# Mutating a nanobody against a BrnT family toxin

The target is a BrnT family toxin from Telluria group bacteria. The site spans several strands, their neighboring loops and a little helix, and the binder is a nanobody. All structures and binding changes here come from computation, and none has been checked by experiment.

Target sequence: MTIYTWDEAKRKTNLRKHGLDFADAPEVLEDSRSYSTEDTRYHYSERRFLTVGFSQGKEVAVIYAEQQNGIRIISFRKASRIERRVLLGA

Starting nanobody: EVQLVESGGGLVQPGGSLRLSCAASGFTFSNYWMSWVRQAPGKGLEWIGRIFLAGSPFYNPSLKSLVTISRDNSKNTLYLQMNSLRAEDTATYYCARHKVAPDEPDYWGQGTTVTVSS

Predicted structure:
């Protein structure tokens, strides 16, 4: 069973900034339509990954790190144009 | 098409070691969680462990002292190292692919058989 964690302060900031609650991110990650890849845009101190999928009919991206038996959610935002194209098969 | 092909099974004496390989093709290997599962004759499926995108494994606690799971993304290959083998380790060993997060595999290999016998 995959365990999800997050920082509560970051959850609140993310909700204010993006209108998306980390508590809804597991639904995106577990959706069969989603795809996942490593996030290599920056030199992070830990490896980060993203999953692109759907939340309430909208295309979204979840940024996370892997942990011992789970996922630590870092950010939850609208999908970019490129990410949406890959998700929708266009 | 997605393919997972296990190899390296065979007959081994008690106390011995064996390394199994799973060659993956038809998908972007580095984007999937992978796992090893075994089935002893007449028994149900037993999860050995899974390995995350970053290469960190998570093991069934009852087996973790006996096994090491690793992956080599440059070779599209998953590995299972088994040590100090006993008769109860006799089983068919399967490689399985997972999407990130869901526990259910979406593809399985055909398996490779390991027999531990004097």

Numbering is sequential along each chain and follows no antibody scheme. Each round mutates the running best, initially this nanobody, within its binding loops (CDRs).

## Round 1: K99H

Problem: Lys99 in CDR3 hydrogen-bonds to the backbone of target Ser32 and Ser34. Does binding rise after K99H?

Solution: No, predicted binding falls sharply. No reliable pose emerges, perhaps because histidine lacks lysine's reach and dependable charge.

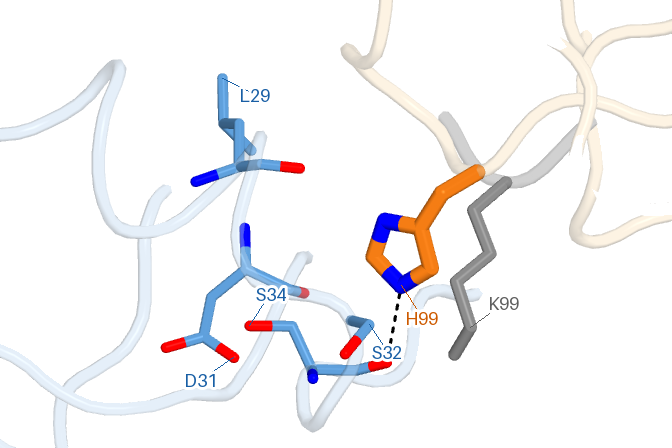
K99H near target Ser32 and Ser34, with the old side chain gray, the new one orange and target residues blue. Each close-up shows one of several predicted models, with close polar atoms joined by dashes; the description keeps to bonds found in a majority of the models.

## Round 2: P102N

Problem: Pro102 in CDR3 rests against Glu30 on the target's helix. How does P102N alter the interaction?

Solution: The predicted interaction is enhanced, and P102N is kept. Asn102 still meets Glu30. Binder Asn31 gains a hydrogen bond to target Thr37, while binder Ala101 loses one to target Thr2. Removing proline may let the loop settle differently.

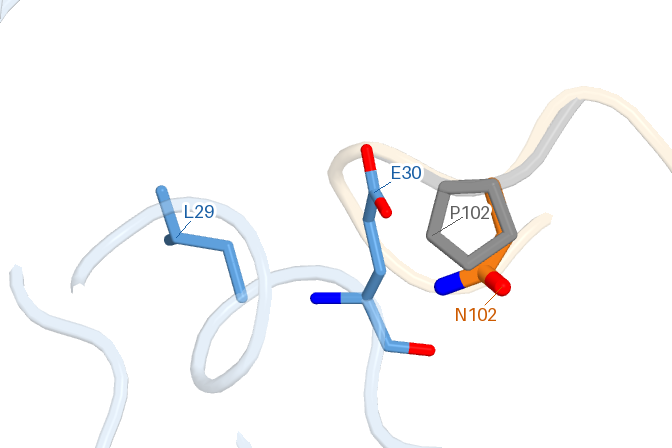
P102N beside target Leu29 and Glu30.

## Round 3: A101I

Problem: Ala101 in CDR3 touches target Leu29. Would A101I hurt the binder's grip?

Solution: Yes, it is expected to weaken binding greatly. The complex cannot be modelled with confidence, suggesting too little room for isoleucine beside the helix.

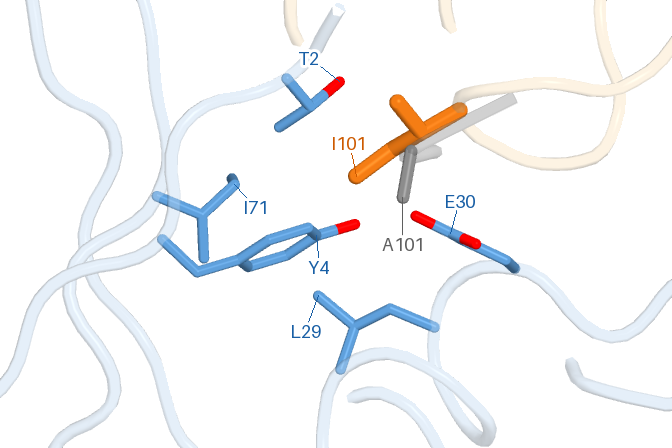
A101I among target Tyr4, Leu29 and Ile71.

## Round 4: V100I

Problem: Val100 in CDR3 sits against target strand residues Ser36 and Tyr64. Does V100I raise binding?

Solution: No, computed binding falls. Ile100 additionally reaches target Leu29, but binder Asn31 loses its bond to target Thr37. The extra carbon may nudge the binder out of place.

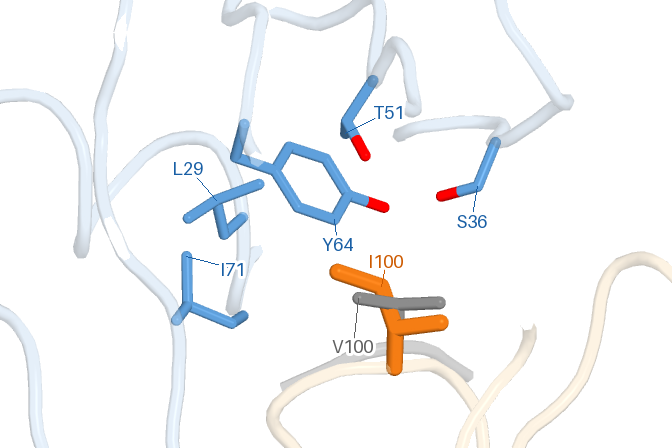
V100I with target Leu29, Ser36 and Tyr64.

## Round 5: F52L + A101I

Problem: Phe52 in CDR2 contacts target Glu66, Gln68 and Asn69, while binder Ala101 meets target Leu29. How does F52L + A101I change the interaction?

Solution: The predicted interaction is greatly diminished, with no trustworthy pose. A101I did the same alone, so this says little about F52L.

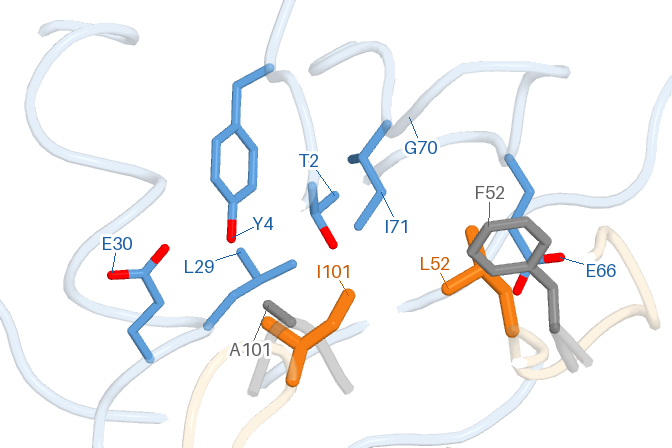
F52L + A101I near target Leu29, Glu66 and Ile71.

## Round 6: V100L

Problem: Would V100L, replacing the binder's valine against target Ser36 and Tyr64, loosen its hold?

Solution: Yes, predicted binding is far weaker, and the binder's placement becomes uncertain. Isoleucine costs less at the same size, so branching close to the backbone probably matters.

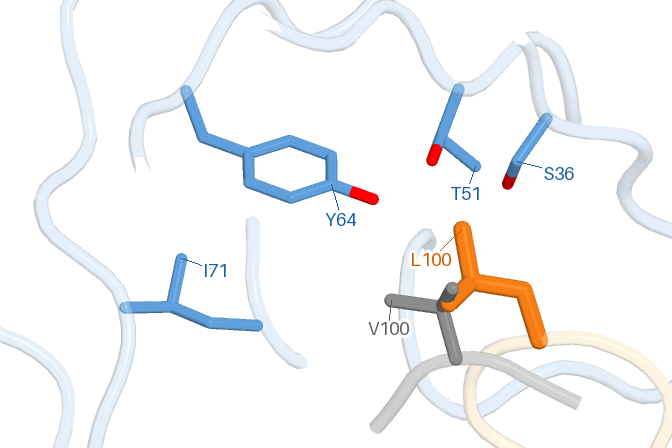
V100L beside target Ser36 and Tyr64.

## Round 7: S56Y + F58N

Problem: In CDR2, Ser56 has no lasting target contact, and Phe58 leans on target Asn69. Does binding rise after S56Y + F58N?

Solution: Yes, predicted binding rises sharply, and both mutations are kept. Tyr56 lies along target Glu66, Gln67 and Gln68, while Asn58 hydrogen-bonds to target Asn69. Binder Arg50 gains bonds to target Met1 and Thr2, though binder Ala54 releases target Arg47. A broad ring and a small amide plausibly suit this polar turn, but their shares cannot be separated here.

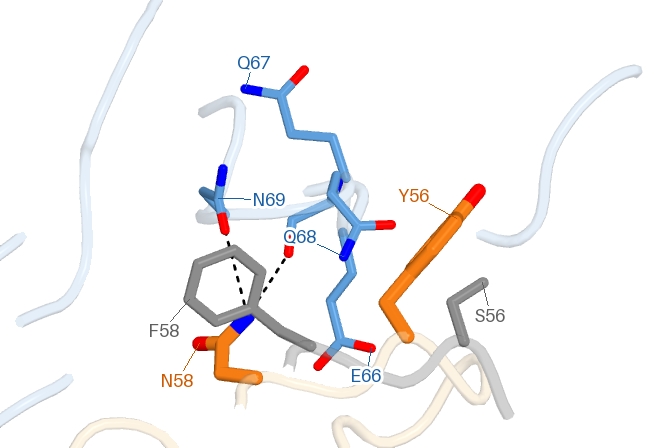
S56Y + F58N along target Glu66, Gln67, Gln68 and Asn69.

## Round 8: A54S + N102P

Problem: Ala54 in CDR2 touches target Phe49 and Glu66, while binder Asn102 only grazes target Leu29, Glu30 and Ser32. What does A54S + N102P do to the interaction?

Solution: The modelled interaction is much diminished. Ser54 adds hydrogen bonds to target Arg47 and Glu66, and Pro102 meets target Glu30, but binder Arg50, Phe52 and Tyr56 each lose a contact. Either mutation could be responsible.

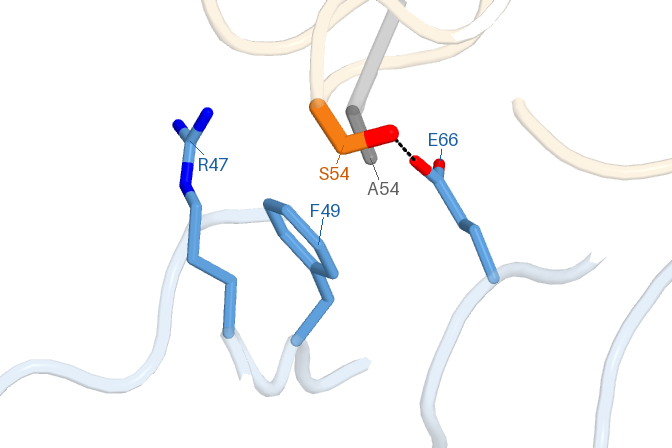
A54S with target Arg47, Phe49 and Glu66.

## Round 9: V100W

Problem: Binder Val100 now rests on target Ser36. Would V100W hurt the grip?

Solution: Yes, it is predicted to weaken binding severely, leaving no credible pose. Tryptophan is probably too large for a space that disfavors even isoleucine.

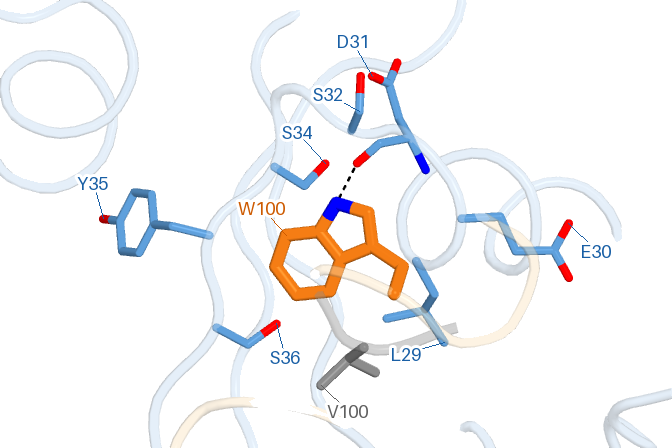
V100W near target Leu29, Ser34 and Ser36.

## Round 10: N58K

Problem: Binder Asn58 hydrogen-bonds to target Asn69. Does binding increase with N58K?

Solution: No, predicted binding falls. Lys58 loses that bond and merely brushes target Met1, while binder Arg50 loses both its bonds. A second positive charge may displace the arginine.

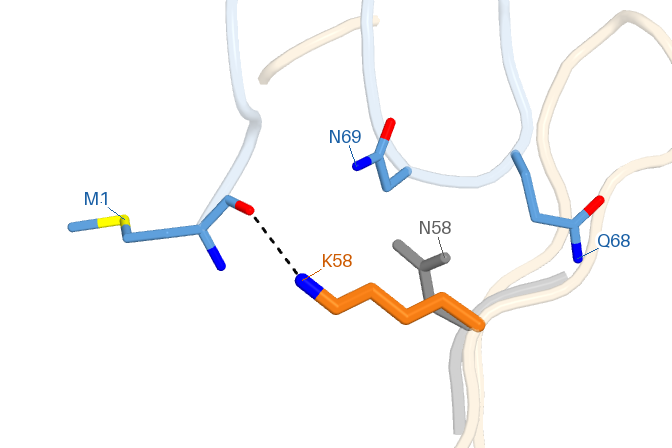
N58K near target Met1, Gln68 and Asn69.

## Round 11: L53G + A54S

Problem: Leu53 and Ala54 in CDR2 both press against target Phe49 and Glu66. How does L53G + A54S alter the interaction?

Solution: The computed interaction is greatly diminished. Gly53 retains only its backbone bond to Glu66, while Ser54 adds bonds to target Arg47 and Glu66. These apparently cannot replace leucine's nonpolar packing, although serine may carry its own cost.

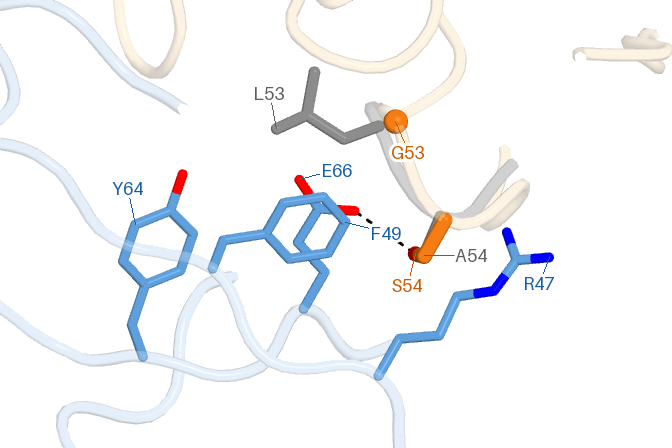
L53G + A54S beside target Arg47, Phe49 and Glu66.

## Round 12: L53F

Problem: Binder Leu53 covers target Phe49 and bonds through its backbone to target Glu66. Would L53F weaken the hold?

Solution: Yes, predicted binding drops steeply. Phe53 adds contact with target Tyr64, but binder Ala54 and Val100 lose packing. The ring may prop its neighbors away from the strands.

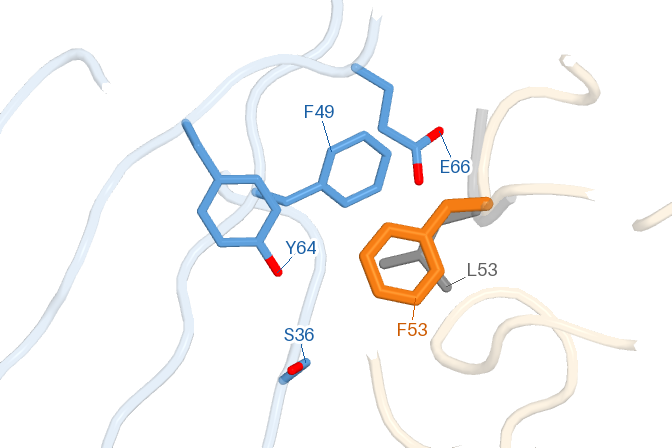
L53F among target Phe49, Tyr64 and Glu66.

## Round 13: A54L + Y56F

Problem: Binder Ala54 meets target Phe49 and Glu66, and binder Tyr56 spans target Glu66 to Gln68. Does binding rise after A54L + Y56F?

Solution: No, predicted binding falls sharply, without a dependable pose. Leucine may crowd the strands, or tyrosine's hydroxyl may be missed.

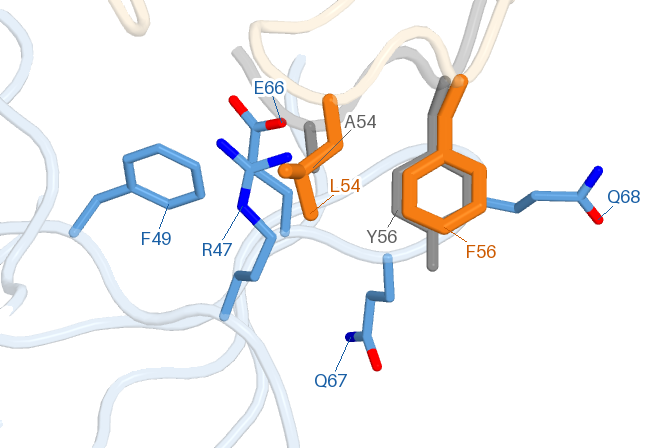
A54L + Y56F near target Phe49, Glu66 and Gln68.

## Round 14: Y56L

Problem: How does Y56L, removing the binder's ring from target Glu66, Gln67 and Gln68, affect the interaction?

Solution: The modelled interaction is much diminished. Leu56 holds only Gln67, suggesting that it cannot cover this stretch as a flat ring does.

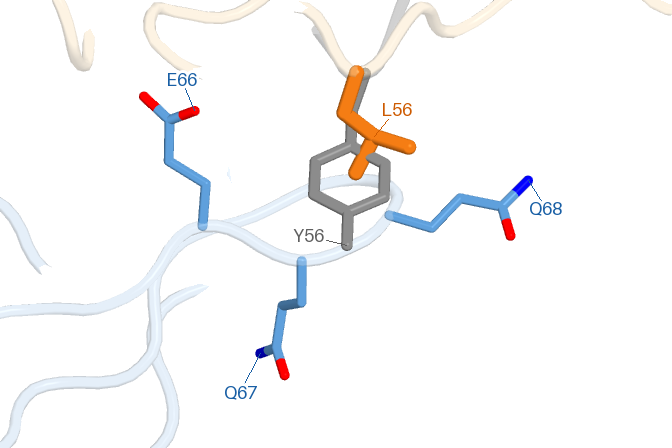
Y56L beside target Glu66, Gln67 and Gln68.

## Round 15: P57T

Problem: Pro57 in CDR2 scarcely reaches target Gln68. Would P57T hurt the grip?

Solution: No, it is predicted to improve it, and P57T joins the running best. The backbone of Thr57 hydrogen-bonds to Gln68, plausibly using the amide hydrogen that proline lacks.

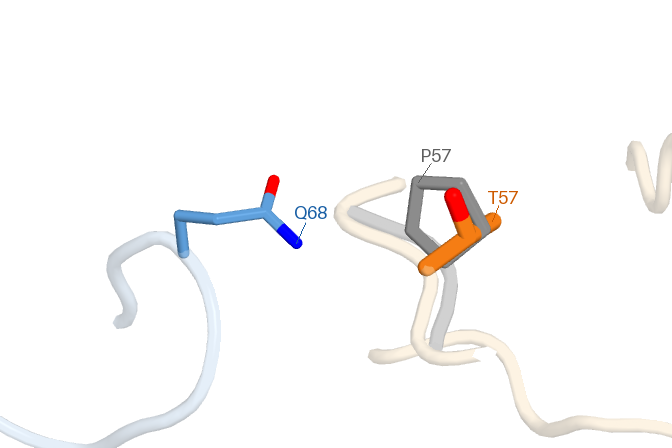
P57T next to target Gln68.

## Round 16: Y56N

Problem: Binder Tyr56 still lies across target Glu66 to Gln68. Does Y56N raise binding?

Solution: No, computed binding falls a long way. Asn56 only skims those residues, so polarity seems a poor substitute for the ring's surface.

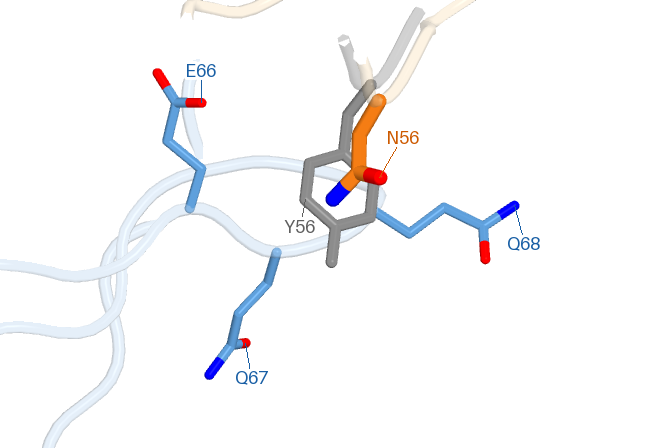
Y56N with target Glu66, Gln67 and Gln68.

## Round 17: R50N

Problem: Arg50 in CDR2 hydrogen-bonds to target Thr2. How does R50N alter the interaction?

Solution: It leaves the predicted interaction about the same, so Arg50 stays. Asn50 makes no consistent contact, but binder Asn58 gains a bond to target Gln68, which may compensate.

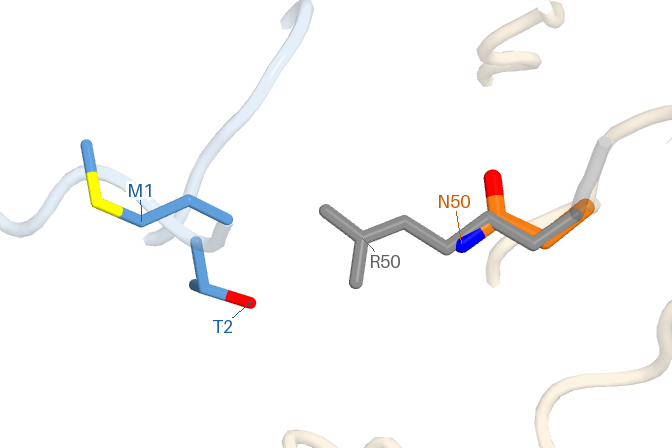
R50N near target Met1 and Thr2.

## Round 18: A101G

Problem: Binder Ala101 rests on target Leu29. Would A101G loosen the hold?

Solution: No, binding is expected to hold roughly steady, and Ala101 stays. Gly101 only grazes target Tyr4, Leu29 and Glu30, while binder Trp33 and Asn102 gain contacts. The methyl group appears dispensable.

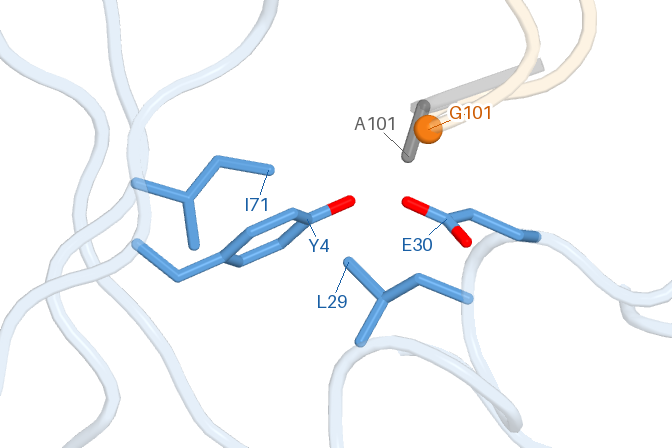
A101G among target Tyr4, Leu29 and Glu30.

## Round 19: F52L + Y56L

Problem: Binder Phe52 contacts target Glu66, Asn69 and Gly70, and binder Tyr56 covers target Glu66 to Gln68. Does binding rise after F52L + Y56L?

Solution: No, predicted binding falls. Leu52 keeps only Glu66, and Leu56 loses Gln68, so reduced coverage of the turn is the likely cause.

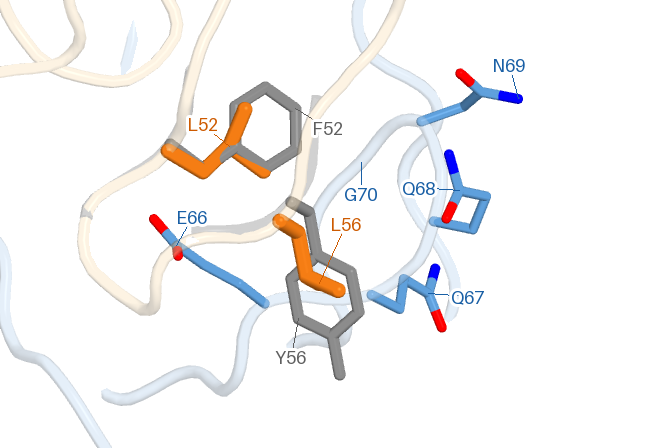
F52L + Y56L along target Glu66 to Gly70.

## What this target wants from a binder

The overall best carries S56Y + P57T + F58N + P102N. It is predicted to bind far better than the start, with a confidently modelled interface.

Final nanobody: EVQLVESGGGLVQPGGSLRLSCAASGFTFSNYWMSWVRQAPGKGLEWIGRIFLAGYTNYNPSLKSLVTISRDNSKNTLYLQMNSLRAEDTATYYCARHKVANDEPDYWGQGTTVTVSS

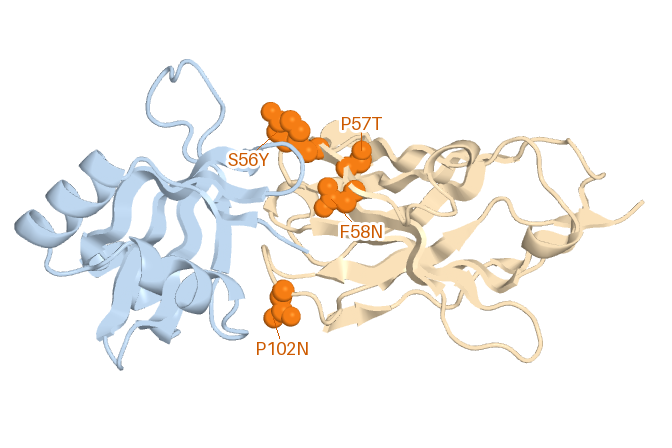
The final complex, with the target pale blue, the binder pale orange and side chains that differ from the start as orange spheres.

The predictions favor a CDR2 that wraps the target from Glu66 to Gly70. That means aromatic rings at binder positions 52 and 56, with clearer evidence for Tyr56, plus hydrogen bonds from Asn58 and the backbone of Thr57. Against target Phe49, they favor medium-sized Leu53 and small Ala54, though position 54 never changes alone. In CDR1, the untested Asn31 and Trp33 bond to target Ser36 and Glu66, respectively.

In CDR3, the predictions favor long, charged Lys99, compact Val100, alanine or glycine at 101, and asparagine over proline at 102. They argue against extra bulk at binder positions 53, 100 and 101, histidine at 99, lysine at 58, and losing the ring at 56. An added contact is an unreliable guide, since it often comes with losses elsewhere.